# An antibody Fv against a Rhodospirillales carrier domain

A protein surface that mixes hydrocarbon, charge and exposed backbone makes competing demands on a binder. Nonpolar side chains favor close packing, while polar groups need new partners when binding strips away their water. The site considered here, on a carrier domain-containing protein from Rhodospirillales, spreads all three across short helical stretches and the adjoining loops.

Target sequence: MENKKSVIPALIEFFHEELGVESAALAVDRSLFKSGLLQSIDFIMTVAFLEEEFVVSIPSEMREADKMDTIAQIAELIGALKP

Starting Fv: VH: QVQLQESGPGLVAPSQSLSITCTVSGFSLTSYNVNWVRQPPGKGLEWLGMILGDGVTRYNSALKSRLSISKDNSKSQVFLKMNSLHTDDTARYYCARDPLLYLDYWGQGTTVTVSS VL: DIVLTQSPASLSASVGETVTITCRASGNIEDLLAWYQQKQGKSPQLLVYYASRLADGVPSRFSGSGSGTQYSLKINSLQPDDFGSYYCQHPWNPGTFGGGTKLEIK

HC and LC mark the antibody's heavy and light chains, each numbered sequentially rather than by an antibody scheme. Residues without either label belong to the target. All structures and effects on binding are computed by a model, not measured.

Initially, the LC faces S6, V7, I8, P9 and E13, with LC W92 reaching over to A27, V28 and D29. HC L100 lies against I12 and S23, while HC R58 and HC D54 form salt bridges with D29 and R30. Each mutant is built from and compared with the working design, the best one so far.

## Loops across the binding surface

The first mutant combines HC L52W, HC R58Y and LC W92N, and the predicted effect on binding is unfavorable. The original residues all meet one target loop: HC L52 rests against R30, HC R58 pairs with D29, and LC W92 covers A27 through D29. Size, charge and aromatic surface change together, and the model cannot place the mutant reliably, so no single cause can be assigned.

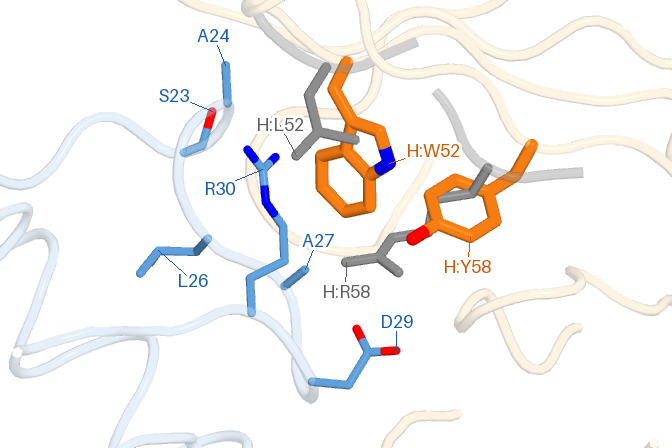
HC L52W and HC R58Y near target A27, D29 and R30, with old side chains gray, new ones orange and target residues blue. Each close-up shows one of several predicted models, with close polar atoms joined by dashes; the text follows the consensus of the predictions, so the two can differ.

According to the model, HC L101F with LC N93Q likely diminishes binding. HC L101, in CDR-H3, only grazes I12 and V28, and LC N93, in CDR-L3, makes no consistent contact. Both replacements are larger and could in principle reach farther, but the mutant's docking is uncertain, and the old contacts do not explain the decline.

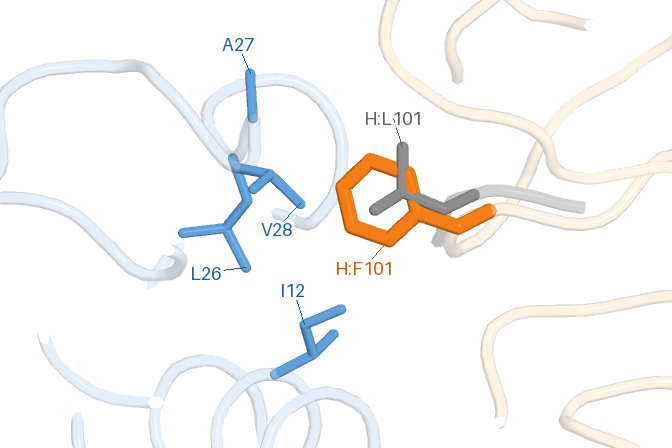
HC L101F with target I12, L26, A27 and V28.

Predicted affinity after LC L32K and LC W92Y is reduced. LC L32 sits against I8, and LC W92 both covers the A27 to D29 stretch and hydrogen-bonds to D29. A lysine charge may be poorly suited to the nonpolar I8, but with two substitutions and no dependable structure, this remains an inference.

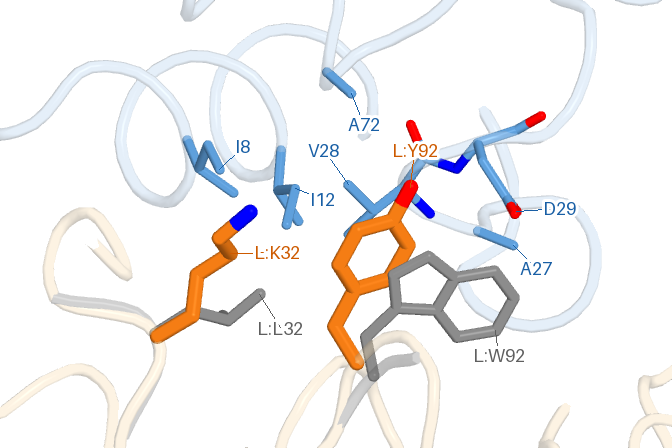
LC W92Y and LC L32K, overlaid on the earlier design's pose, near target I8, V28 and D29.

The mutant carrying HC T30R, LC L32W and LC Y50F is modelled as a worse binder than the working design. HC T30 skims E22 and A24, while LC L32 and LC Y50 lie against I8 and P9. Tryptophan might crowd I8, and phenylalanine lacks tyrosine's hydroxyl, but the binding geometry is too uncertain to check either effect.

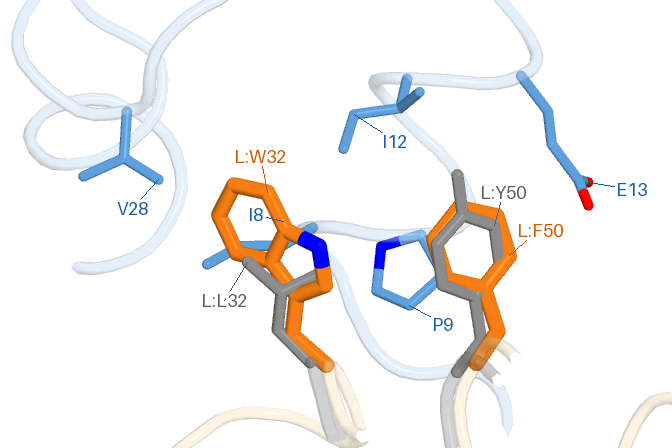
LC L32W and LC Y50F near target I8, P9, I12 and E13.

With HC S31N, HC L52I and HC L101E, predicted affinity sinks below that of the working design. HC S31 has a backbone hydrogen bond to S23, HC L52 contacts R30, and HC L101 borders I12 and V28. No trustworthy complex emerges. One plausible liability is the glutamate, whose charge would be costly to bury beside two hydrocarbon side chains.

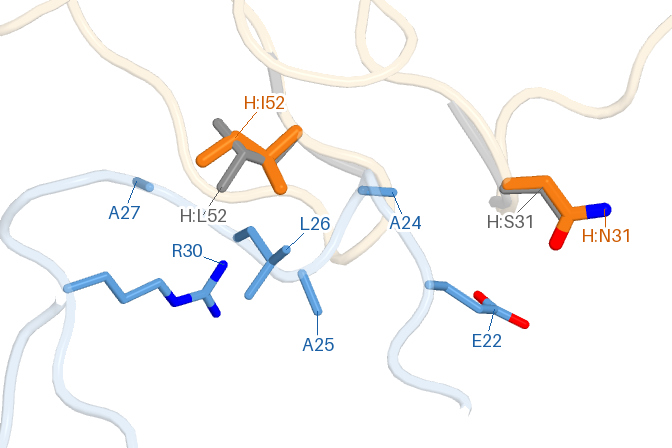
HC S31N and HC L52I, overlaid on the earlier design's pose, near target E22, A24 and R30.

HC D54Y together with HC D98G is computed to be unfavorable. Tyrosine removes the negative charge that pairs with R30, and glycine may loosen CDR-H3 at a position that only brushes S23. Either could matter, and the model offers no firm placement to distinguish them. None of the substitutions so far is kept.

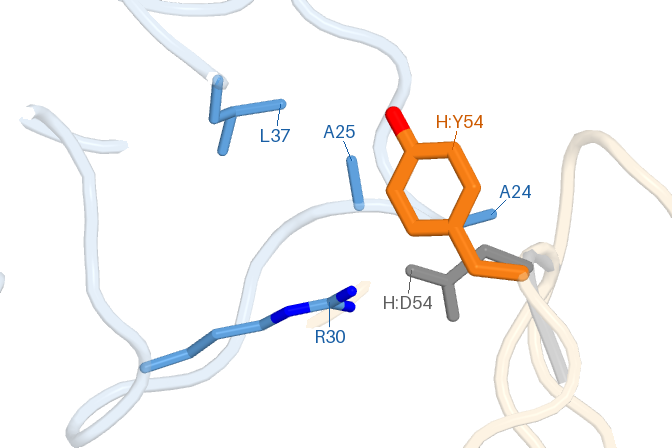
HC D54Y, overlaid on the earlier design's pose, near target A24, A25 and R30.

## The light-chain loops and their heavy-chain neighbors

The model indicates that HC L101F, LC E30D and LC N93Q together likely enhance binding by a large margin. HC F101 packs against I12, L26 and V28, where leucine made only glancing contact. LC Q93 reaches A27 and V28 and hydrogen-bonds to the V28 backbone. LC E30 contacted I8 and bonded to the V7 backbone, whereas the shorter LC D30 nestles against S6, V7 and I8 and bonds to the backbone of both V7 and I8. Meanwhile, LC W92 gains contact with I8 and loses its packing against A27 and D29.

The same mutant without LC E30D was predicted to bind worse, so the aspartate makes the difference in this combination. Backbone NH groups at the start of a helix often lack partners, and a short carboxylate can cap them. Such an anchor may let the other two side chains settle. All three substitutions enter the working design.

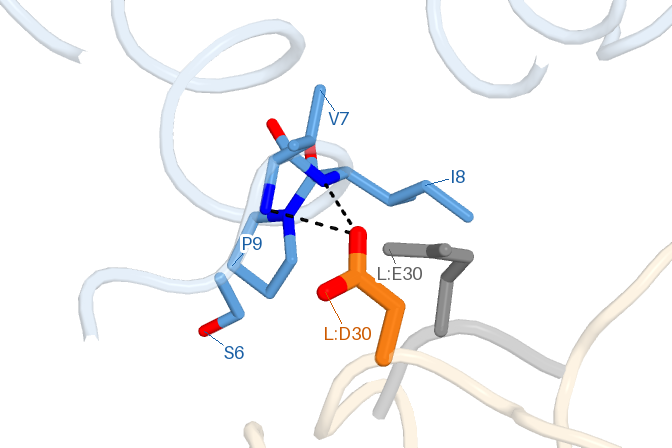
LC E30D with target S6, V7, I8 and P9.

Computed affinity after LC G95S is improved, and the serine is carried forward. Neither residue makes steady contact with the target, so the contacts do not account for the gain. Serine allows fewer backbone conformations than glycine and may steady CDR-L3.

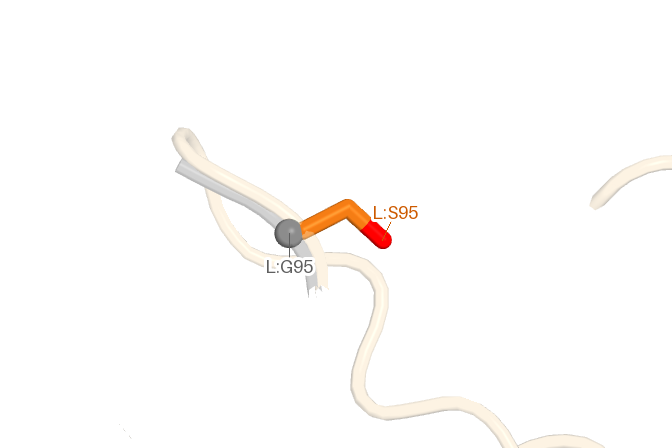
LC G95S, with no target residue close enough to be drawn.

The combination of HC S31N, HC N33D and LC L32G is predicted to be a far worse binder than the working design. Before the change, HC S31 makes a backbone hydrogen bond to S23, HC N33 rests on A24, and LC L32 meets I8. Afterward, the model finds no convincing arrangement. Placing a charge beside A24 and removing the side chain that covers I8 are both possible causes.

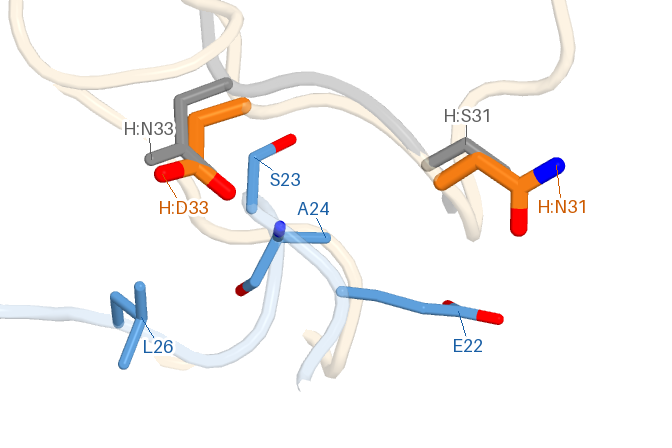
HC N33D and HC S31N near target E22, S23, A24 and L26.

With HC S31R and LC D31P, expected affinity falls far below that of the working design. Arginine brings bulk to the CDR-H1 position that bonds to S23. Proline replaces an aspartate touching S6 and constrains the backbone directly beside LC D30. It might disturb that anchor, although the complex is too poorly defined to tell. Both this mutant and the previous one are set aside.

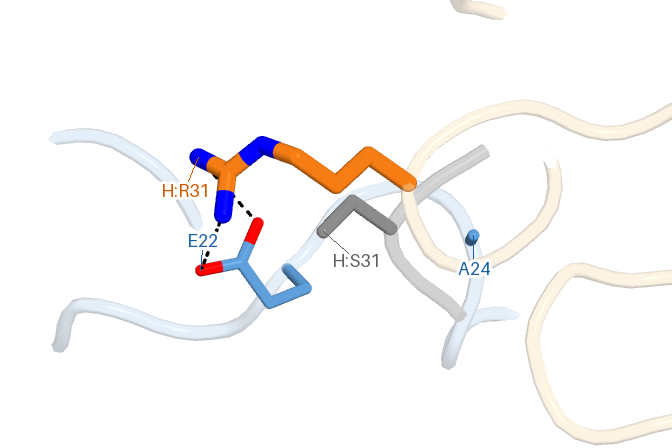
HC S31R near target E22 and A24.

## CDR-H3, CDR-L3 and the patch around V28

HC F101R is predicted to be strongly unfavorable. Arginine still touches I12 and adds a hydrogen bond to the L26 backbone, but it loses the ring's packing against L26 and V28. One polar bond apparently cannot repay the lost nonpolar contact and the cost of bringing a charge into this patch.

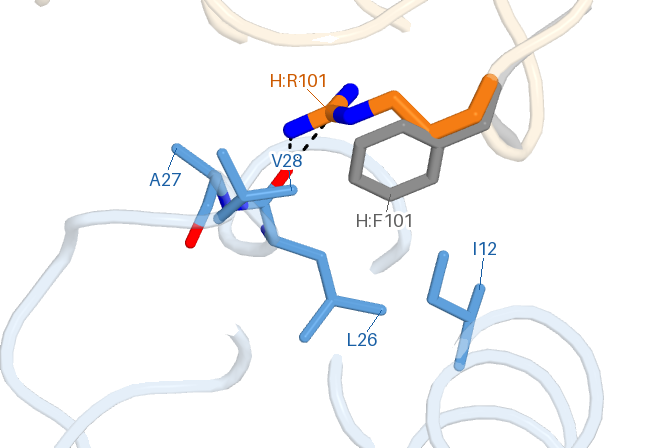
HC F101R with target I12, L26, A27 and V28.

By the model's account, HC F101Y likely diminishes binding sharply. Tyrosine keeps the contacts with I12, L26 and V28 and adds hydrogen bonds to the L26 and V28 backbone. Elsewhere, however, HC G53 loses its backbone hydrogen bond with A24, LC D30 its packing against V7, and LC W92 its contact with A72. Accommodating the hydroxyl may shift the whole Fv, so that local gains cost more distant contacts. HC F101 stays.

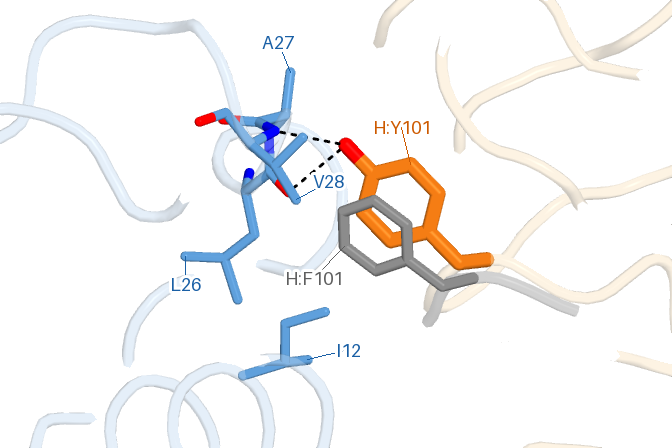
HC F101Y with target I12, L26, A27 and V28.

Modelled affinity after HC R58Y and LC W92A is improved, and both are kept. HC 58 exchanges its salt bridge to D29 for packing against A27. At LC 92, a ring touching I8, V28 and A72 gives way to a methyl group that just reaches V28. HC L52 gains contact with R30 and HC F101 with A27, while LC Q93 loses its packing against V28.

Removing bulk may let the HC seat more closely, though neither substitution is tested alone. HC R58Y also appeared in the first mutant, with different partners and the opposite outcome, which shows why a group's result cannot be assigned to each member.

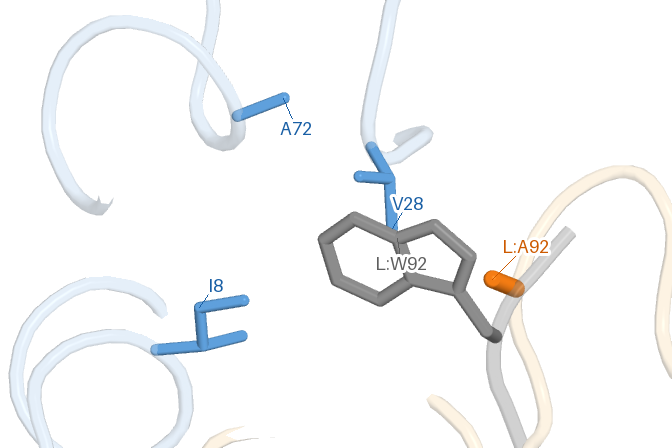
LC W92A with target I8, V28 and A72.

The mutant with HC D98E and HC L100A is computed to be a better binder and becomes the working design. Neither acid at HC 98 holds a contact with the target. HC L100 lay against I12, H16 and S23, whereas alanine only grazes I12 and S23. The backbone hydrogen bond from HC P99 to S23 and the contact of LC Y50 with E13 also disappear. These losses do not explain the gain, which might reflect reduced strain in CDR-H3.

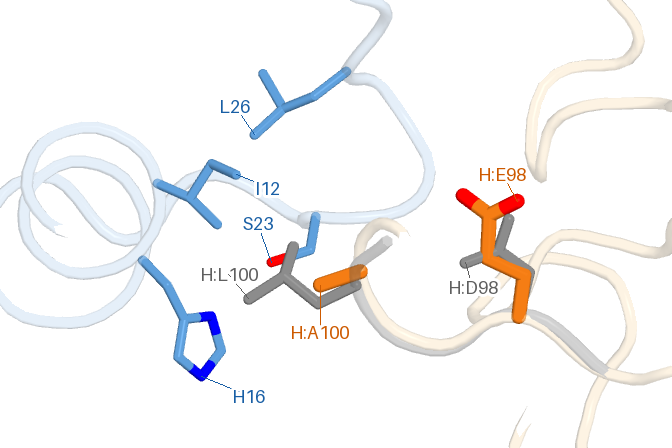
HC L100A and HC D98E near target I12, H16, S23 and L26.

## CDR-H2 and target R30

With HC D54Y alone, predicted affinity drops far below that of the working design. The tyrosine lies against A25 and R30 and hydrogen-bonds to R30, but the salt bridge is gone. Both mutants containing this substitution fare worse, suggesting that a neutral ring is a poor replacement for a carboxylate opposite this arginine. HC D54 is retained.

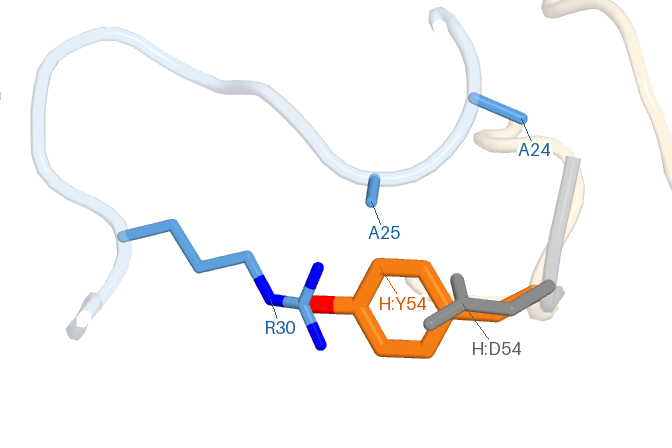
HC D54Y with target A24, A25 and R30.

HC L52Q has essentially no predicted effect on binding. In place of leucine's packing against R30, glutamine hydrogen-bonds to R30 and to the backbone of A24 and L26. HC F101 and LC A92 both lose packing against V28, so gains and losses may cancel. The working design keeps leucine.

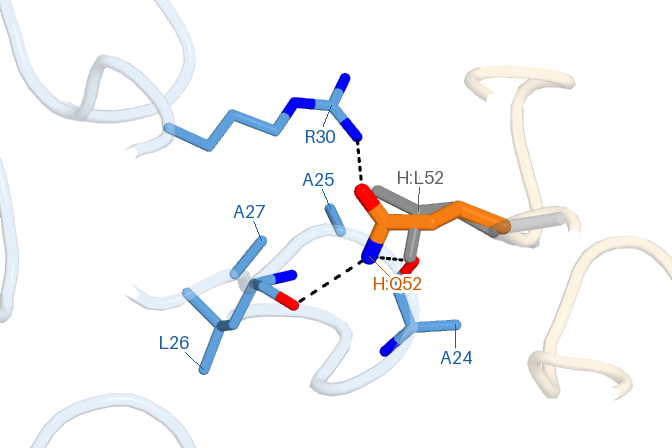
HC L52Q with target A24, L26 and R30.

## The complete interface

The best design carries HC R58Y, D98E, L100A and L101F with LC E30D, W92A, N93Q and G95S. It is predicted to bind far better than the starting Fv, and its interface is modelled with confidence.

Final Fv: VH: QVQLQESGPGLVAPSQSLSITCTVSGFSLTSYNVNWVRQPPGKGLEWLGMILGDGVTYYNSALKSRLSISKDNSKSQVFLKMNSLHTDDTARYYCAREPAFYLDYWGQGTTVTVSS VL: DIVLTQSPASLSASVGETVTITCRASGNIDDLLAWYQQKQGKSPQLLVYYASRLADGVPSRFSGSGSGTQYSLKINSLQPDDFGSYYCQHPAQPSTFGGGTKLEIK

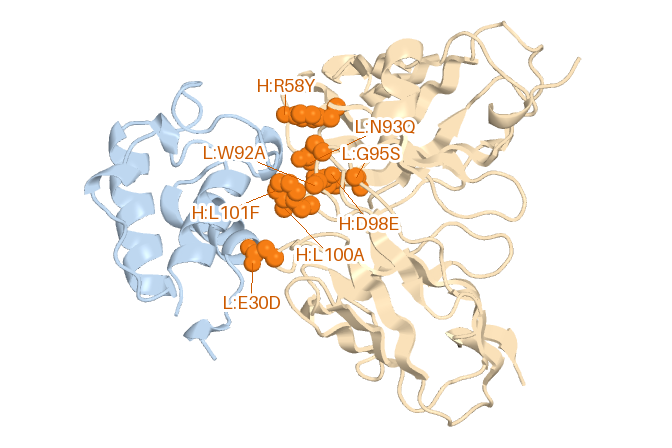
The whole final complex, with the target pale blue, the binder pale orange and side chains that differ from the start as orange spheres.

The predictions favor a nonpolar center held between two acidic anchors. At the center, phenylalanine at HC 101 covers I12, L26, A27 and V28. On one side, the short aspartate at LC 30 engages the V7 and I8 backbone, while LC D31, L32 and Y50 meet S6, I8 and P9. On the other, aspartate at HC 54 pairs with R30, flanked by HC L52 and V56, while HC N33 and G53 hold A24.

Around the center, the favored combinations put tyrosine at HC 58 against A27, glutamine at LC 93 within reach of the V28 backbone, and small side chains at LC 92 and HC 100. Serine is preferred to glycine at LC 95, and HC 52 tolerates glutamine. The salt bridge to D29 appears dispensable.

The predictions argue against a charge or ring hydroxyl at HC 101 and against trading the acid at HC 54 for tyrosine. Changes at HC 31 and LC 32 also warrant caution, although they occur only in combined mutants. On this target, an added hydrogen bond is no guarantee of a predicted gain, and must be weighed against the packing and charge pairing it displaces.